A tryptophan sits on a helix of the target, a C-type lectin domain-containing protein from Diabrotica, among nonpolar neighbours and near loops carrying polar and charged side chains. A helical minibinder of 69 residues is modelled against this site.

Target sequence: MGFNTLDKMFSLTTFFFLFSFCLFSGSQGDTCCAANPKNNYYLGDKKVNWANAIIACQVVGMSLVSIQSQVKQDEVSKFLQSTGVNYLGFDNGIWTSGNRLQDKVHWLWLAQEPVVYTKWDTLYNEPNNATGDEECISIINNGTTTDWNDIACNRTFYPLCEKQICCSSCQSCS

Starting binder: NDDEDIEILKNYVGVLKFVQDFQQHEPTLEQVEKAIEPAEYVMDNNEGLSKLLEPKYEFLKAKEEELKQ

In silico complex, binder last:
């Protein structure tokens, strides 16, 4: 085994391929790795369409939120409530990165991971595609709970940004 | 207008998907060429998204050049 002459390079690549590759790719001072991803949210100060929500988060070095678990949903809910923002009902939503724009069927976050955990608003039977082109996910308050709604991507809402999460695979950093 | 914004977003998200897939699995030249079209559409039509997409566009162009050899 040529392990001895290349072990600093190849033992890391052979044994911890994804981990070693991630460290080398991020060595240029990339901020894709969050030291503490929890409680690192920013709510944008202007209502914008979904395209401009993506841009607004990137301008501050963050990304539109993705919500992969009940734990993260609870964090997001507590954060939004702490801001005092009005997100009651369908006209006052908050942008996430969730969308089905690629095929109009499969929900994805911007990091291209499938939406598996969901918090669709059951009071209104979401997602209901009420207008026929509701291909983005917003956060709403239905009067009782913080839930998700599918809505037209051209609506204007405040973007919810999060620190970029440094994944073990680095494919999620963007 | 809003319909143009949706088409731009569809192309933008599509490029993100293509680049992610190509970073996990080596693409064919045909696949890379298919990804370049929507990338160029976004870059011609939205300056803000163009700036975000620029590193991914450069990745696609470099991969295209590599695969043409």
């Amino acid at each position: 085994m040529g392990f001895n002459t290349l072990d600093k390079m190849f033992s890391l690549t052979t044994f911890f391929f994804l981990f070693s590759f991630c460290l080398f790719s991020g060595s240029q001072g990339d901020t894709c790795c969050a030291a503490n991803p929890k409680n690192n949210y920013y709510l944008g100060d202007k209502k914008v369409n979904w395209a401009n929500a993506i841009i607004a988060c990137q301008v501050v070095g963050m990304s539109l939120v993705s919500i992969q678990s009940q734990v993260k949903q609870d964090e997001v809910s507590k954060f939004l409530q702490s801001t005092g923002v009005n997100y009651l009902g369908f006209d006052n939503g908050i942008w996430t990165s969730g969308n089905r724009l690629q095929d109009k069927v499969h929900w994805l976050w911007l990091a291209q991971e499938p939406v598996v955990y969901t918090k669709w608003d059951t009071l209104y039977n979401e997602p209901n595609n009420a207008t026929g082109d509701e291909e983005c996910i917003s956060i709403i308050n239905n009067g009782t709970t913080t839930d998700w709604n599918d809505i037209a991507c051209n609506r204007t809402f405040y973007p919810l940004c999060e620190k970029q999460i440094c994944c073990s695979s680095c494919q999620s950093c963007s | 207008n809003d319909d143009e914004d949706i088409e731009i977003l569809k192309n933008y998200v599509g490029v993100l998907k293509f680049v992610q897939d190509f970073q996990q699995h080596e693409p064919t030249l045909e696949q890379v060429e298919k990804a370049i079209e929507p990338a160029e559409y976004v870059m011609d039509n939205n300056e803000g998204l163009s700036k975000l997409l620029e590193p991914k566009y450069e990745f696609l162009k470099a991969k295209e050049e590599e695969l043409k050899q």

Every structure and outcome here is computed rather than measured, with each effect judged by comparing predicted interfaces. Each round makes substitutions in the template, the best binder so far, beginning with the sequence above.

## Round 1: D5

Binder D5, in the first helix, only grazes target N49. Which direction does binding move with D5->E?

Predicted binding stays about level, so the template is unchanged. The longer glutamate forms a hydrogen bond to N49, while binder K17 loses contact with target Q112. Gain and loss may cancel.

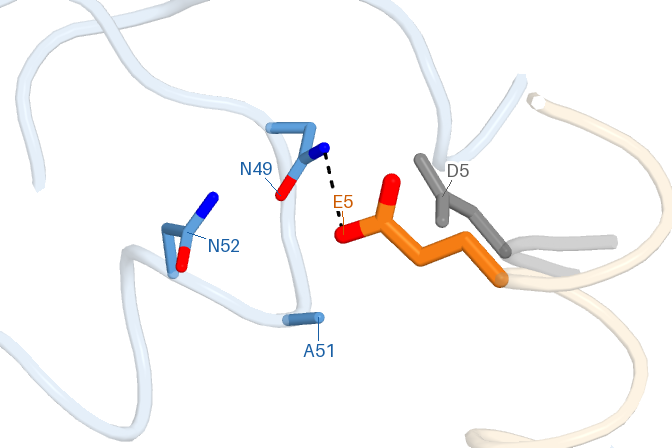
D5->E is shown with the old side chain gray, the new one orange, and target N49, A51 and N52 blue. Here and below, any dashes link polar atoms that lie close in one sampled model; some don't hold up in repeat predictions, and the text doesn't count them.

## Round 2: L16 and Q20

Binder L16 and Q20 both rest against target Q112, and Q20 hydrogen-bonds to the backbone of target A111. Do L16->K and Q20->Y together favour binding or disfavour it?

They are predicted to disfavour it, and neither is kept. The variant cannot be placed reliably on the target, so contacts offer no explanation.

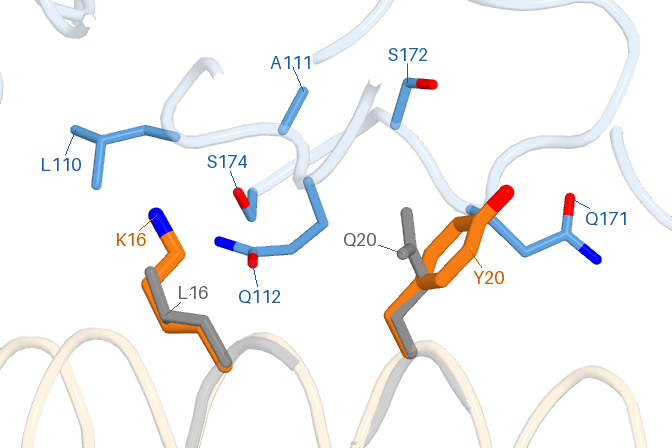
L16->K and Q20->Y are laid onto the template's pose near target L110, A111 and Q112.

## Round 3: K10 and Q20

Binder K10 leans on target L101, while Q20 meets target A111 and Q112. What do K10->R and Q20->K do to complex formation?

It is predicted to be strongly favoured, and both substitutions enter the template. R10 keeps the L101 contact, hydrogen-bonds to that residue's backbone and forms a salt bridge with target E135, although it also lies against the like-charged target K104. K20 hydrogen-bonds to the backbones of A111 and Q112 and pairs with target E113. Binder I6 also gains contact with L101. Matching positive side chains to acidic partners probably helps, though the credit cannot be divided between the substitutions.

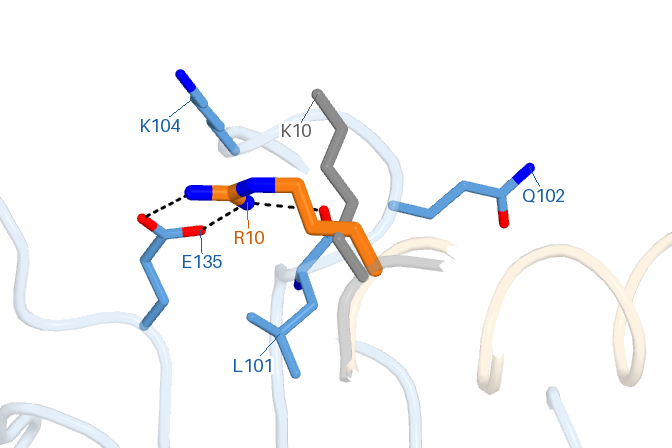
K10->R is shown with target L101, Q102, K104 and E135.

## Round 4: I6

Binder I6, a helical turn from R10, touches target L101 and C153. Which way does binding move with I6->R?

Upward, in the prediction, and R6 joins the template. The arginine trades those nonpolar contacts for salt bridges with target D133 and E135. Its long reach and positive tip seem to suit this acidic patch better than a short hydrocarbon does.

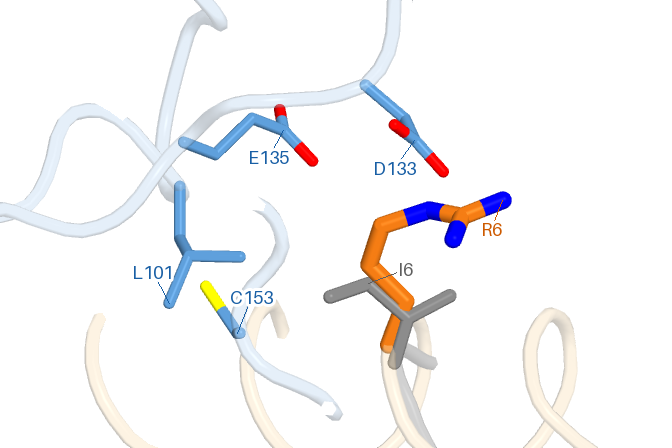
I6->R is shown with target L101, D133, E135 and C153.

## Round 5: D21

Binder D21, further along the first helix, has no lasting contact with the target. Does D21->E favour binding or disfavour it?

Neither, the prediction suggests, and D21 stays. Glutamate carries the same charge and likewise finds no steady partner, which probably explains the indifference.

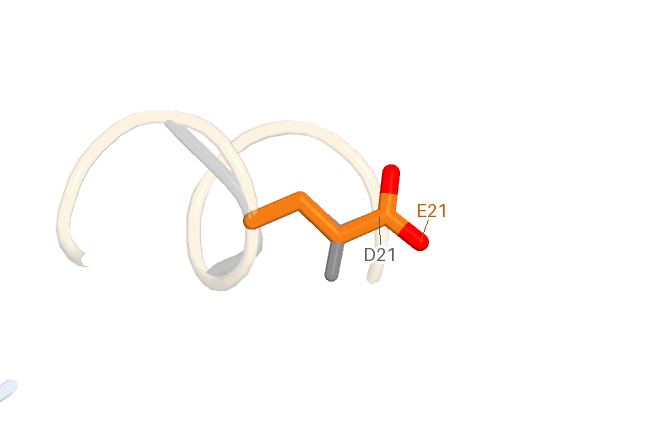
D21->E is shown with the old binder laid onto the new pose and no target residue close enough to draw.

## Round 6: L16

Binder L16 lies against target Q112. What would you expect L16->T to do to complex formation?

It is predicted to be strongly disfavoured, so leucine remains. Threonine still touches Q112, but binder K20 loses its salt bridge to target E113. A shorter, more polar side chain may support this stretch of the interface less well.

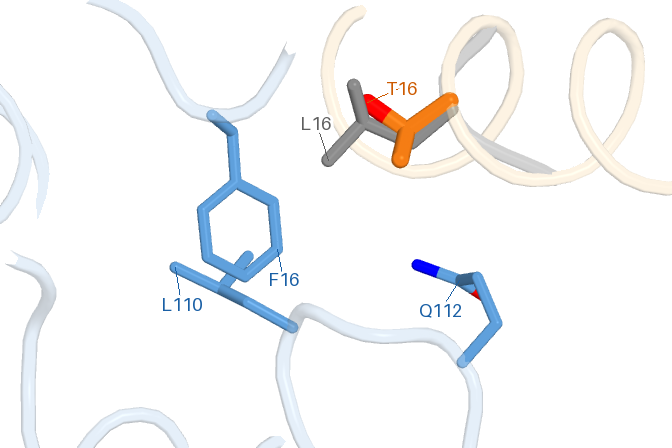
L16->T is shown near target F16, L110 and Q112, with the old binder laid onto the new pose.

## Round 7: L16 and L49

Binder L16 meets target Q112, and L49, in the binder's third helix, meets target I55. Where does binding go with L16->F and L49->Y?

Predicted binding falls sharply, and the template stands. No trustworthy arrangement of the complex emerges. The aromatic rings may be too bulky for spaces that leucine fills, but either or both could be responsible.

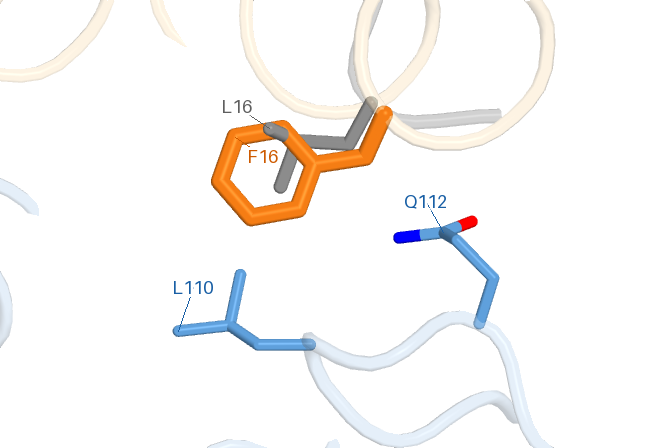
L16->F is laid onto the template's pose beside target L110 and Q112.

## Round 8: L49

Binder L49 makes a nonpolar contact with target I55. Does L49->M favour binding or disfavour it?

It disfavours predicted binding, and L49 is retained. Methionine reaches target A51 as well as I55, so the contacts alone do not explain the decline. Its more flexible chain may cost more to hold in place.

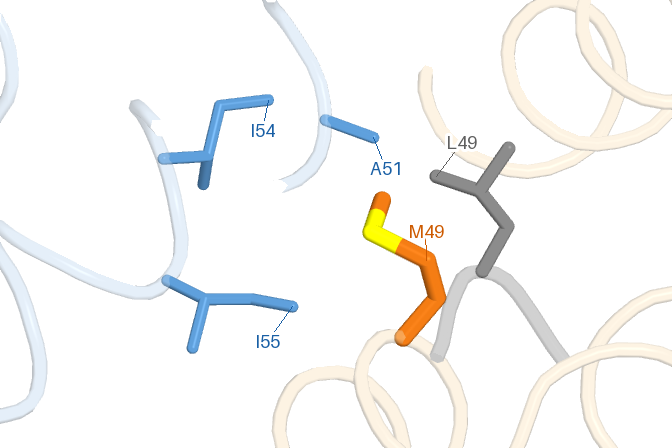
L49->M is shown with target A51, I54 and I55.

## Round 9: L9 and K17

Binder L9 nestles against the target's tryptophan, W50, along with A51 and L101, while binder K17 lies along target Q102 and Q112. How does complex formation respond to L9->K with K17->M?

It is predicted to be heavily disfavoured, and both are dropped. The binder's placement is too uncertain to read contacts from. Burying a charge among nonpolar residues at position 9 is a plausible cause, though K17->M may contribute.

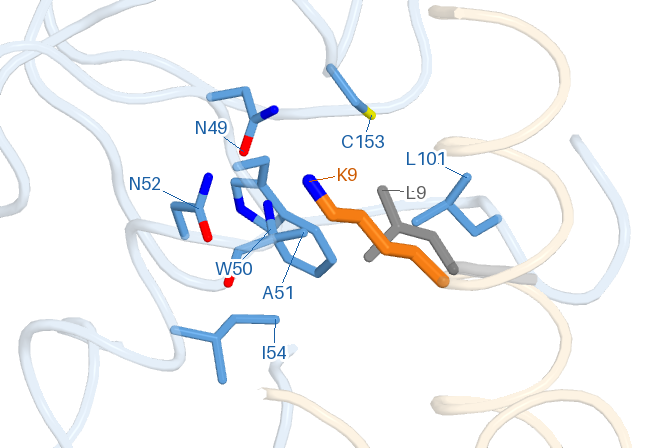
L9->K is laid onto the template's pose among target residues including W50, A51, I54 and L101.

## Round 10: S50

Binder S50, in the third helix, makes no consistent contact with the target. Which direction does binding take with S50->G?

Predicted binding rises, and G50 is carried forward. Glycine has no steady target contact either, but its neighbour L49 now touches target I54 as well as I55. Removing the side chain may let the helix settle a little differently, an indirect benefit.

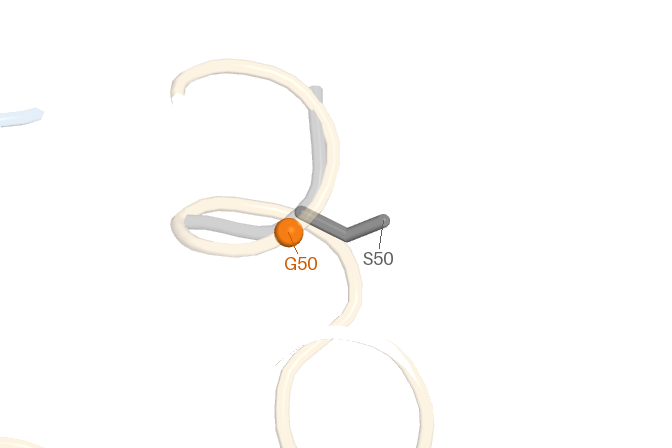
S50->G is shown with no target residue near enough to draw.

## Round 11: L16

Binder L16 still rests on target Q112. Does L16->S help binding or hinder it?

It is predicted to hinder it greatly, and the template keeps leucine. Serine remains in touch with Q112, so no lost partner accounts for the fall. As with threonine, a small hydroxyl-bearing side chain seems a poor replacement for leucine's nonpolar surface.

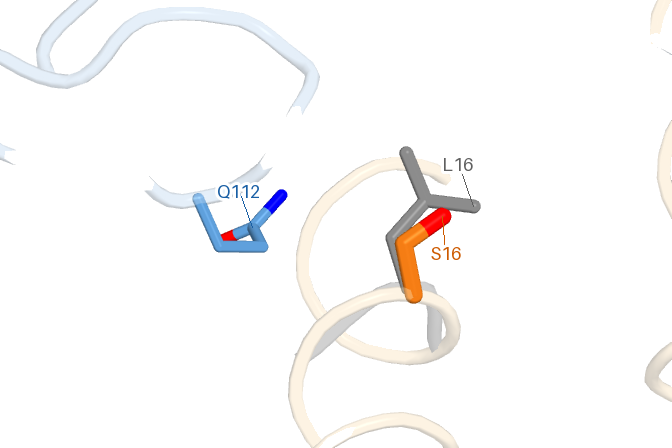
L16->S is shown beside target Q112, with the old binder laid onto the new pose.

## Round 12: L9

Binder L9 spans target W50, A51 and L101. Can you predict the effect of L9->V on complex formation?

The computed complex is disfavoured, so L9 stays. Valine holds W50 and A51 but loses L101, while binder D5 gains a hydrogen bond to target N49. Being nonpolar is apparently not enough, and leucine's length may be needed to link the target's helix and loop.

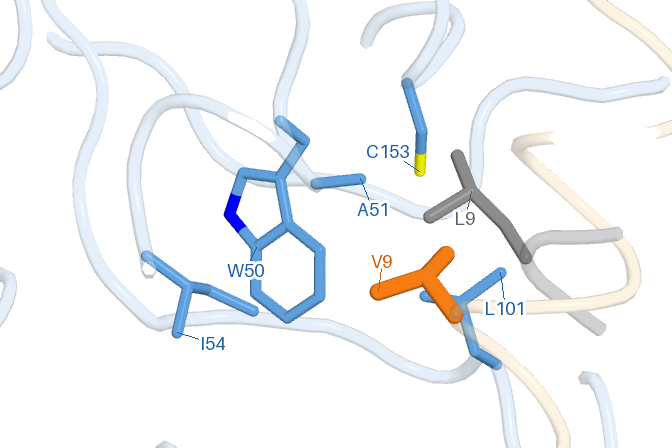
L9->V is shown with target W50, A51, I54, L101 and C153.

## Round 13: K17 and L49

Binder K17 touches target Q102 and Q112, and binder L49 touches target I54 and I55. Which way does binding move with K17->Q and L49->F?

Steeply downward, by prediction, and neither is adopted. Q17 stays against Q102 and hydrogen-bonds to Q112, while F49 adds target A51. Elsewhere, binder V13 parts from target W50, binder L52 from target I55, and binder K20 loses its hydrogen bond to target A111. The ring may wedge the surfaces apart, although its effect is not isolated.

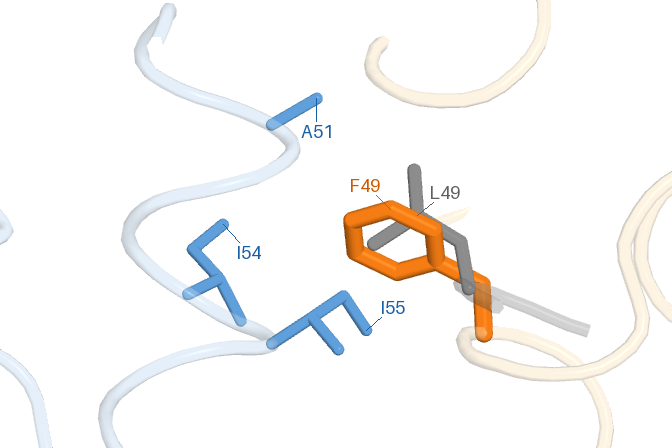
L49->F is shown with target A51, I54 and I55.

## Round 14: L16

Binder L16 presents its side chain to target Q112. Does removing it with L16->G favour binding or disfavour it?

The prediction is unfavourable, and the template is unchanged. Glycine scarcely reaches Q112. The decline is milder than with serine or threonine, so size cannot be the whole story: losing leucine probably costs something, and a hydroxyl here may cost more.

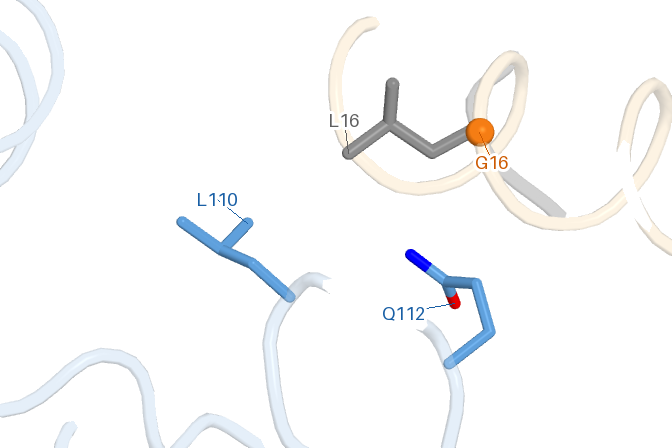
L16->G is shown with target L110 and Q112.

## Round 15: R10

Binder R10 lies against target L101, hydrogen-bonds to its backbone and pairs with target E135, close to target K104. What does R10->A do to complex formation?

It is predicted to be disfavoured, and R10 stays. Alanine only brushes L101, the polar bonds vanish, and the binder shifts on the target. Arginine's interactions appear to outweigh any repulsion from K104.

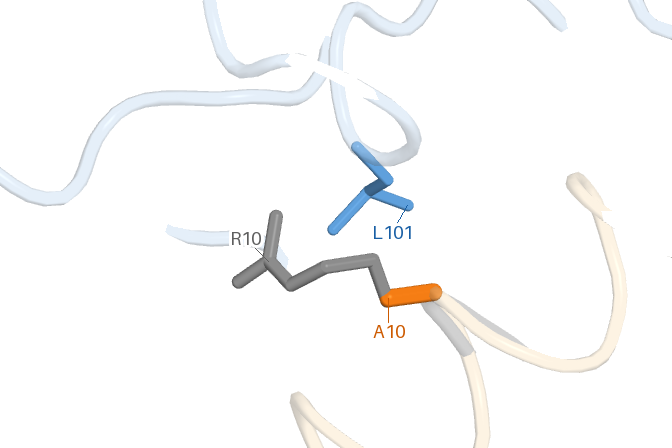
R10->A is shown beside target L101, with the old binder laid onto the new pose.

## Round 16: L9 and L49

Binder L9 contacts target W50, A51 and L101, and binder L49 contacts target I54 and I55. Where does binding go with L9->I and L49->F?

Predicted binding drops a long way, and neither is kept. Without a dependable model of the complex, the cause is uncertain. Isoleucine's branch near the backbone, phenylalanine's bulk, or both may spoil the fit.

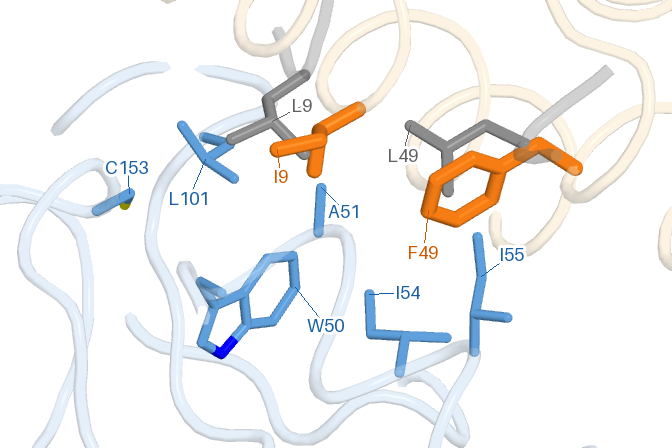
L9->I and L49->F are laid onto the template's pose near target W50, A51, I54, I55 and L101.

## What this target wants

The best design of the series carries I6->R, K10->R, Q20->K and S50->G. It ranks far above the start, and its interface is predicted with confidence.

Its sequence: NDDEDREILRNYVGVLKFVKDFQQHEPTLEQVEKAIEPAEYVMDNNEGLGKLLEPKYEFLKAKEEELKQ

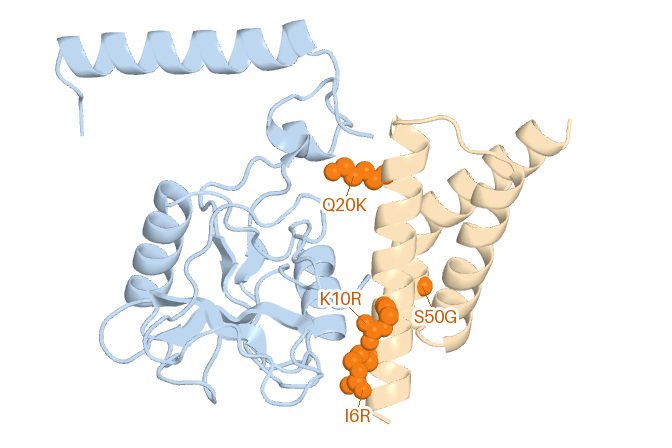
The whole final complex is shown with the target pale blue, the binder pale orange and side chains that differ from the start as orange spheres.

The predictions favour leucine at binder positions 9 and 49, covering the nonpolar surface formed by target W50, A51, I54, I55 and L101, and at position 16, against target Q112. Binder Y12, V13 and L52 extend this surface and D2 hydrogen-bonds to target N154, though none of these is varied. Binder K17 also makes contact but is never changed alone.

Around that centre, the predictions favour long, positive side chains: arginine at binder position 6 for target D133 and E135, and at position 10 for E135 and the L101 backbone. Lysine at position 20 pairs with target E113, although its benefit is seen only alongside R10. Glycine at binder position 50 appears to help indirectly.

The predictions argue against small or polar residues at binder position 16, shorter ones at 9 or 10, and methionine at 49. Aromatic rings at 16 or 49 and lysine at 9 or 16 also deserve caution, though they appear only in paired substitutions. An added contact need not improve predicted binding, so check what the rest of the interface gives up.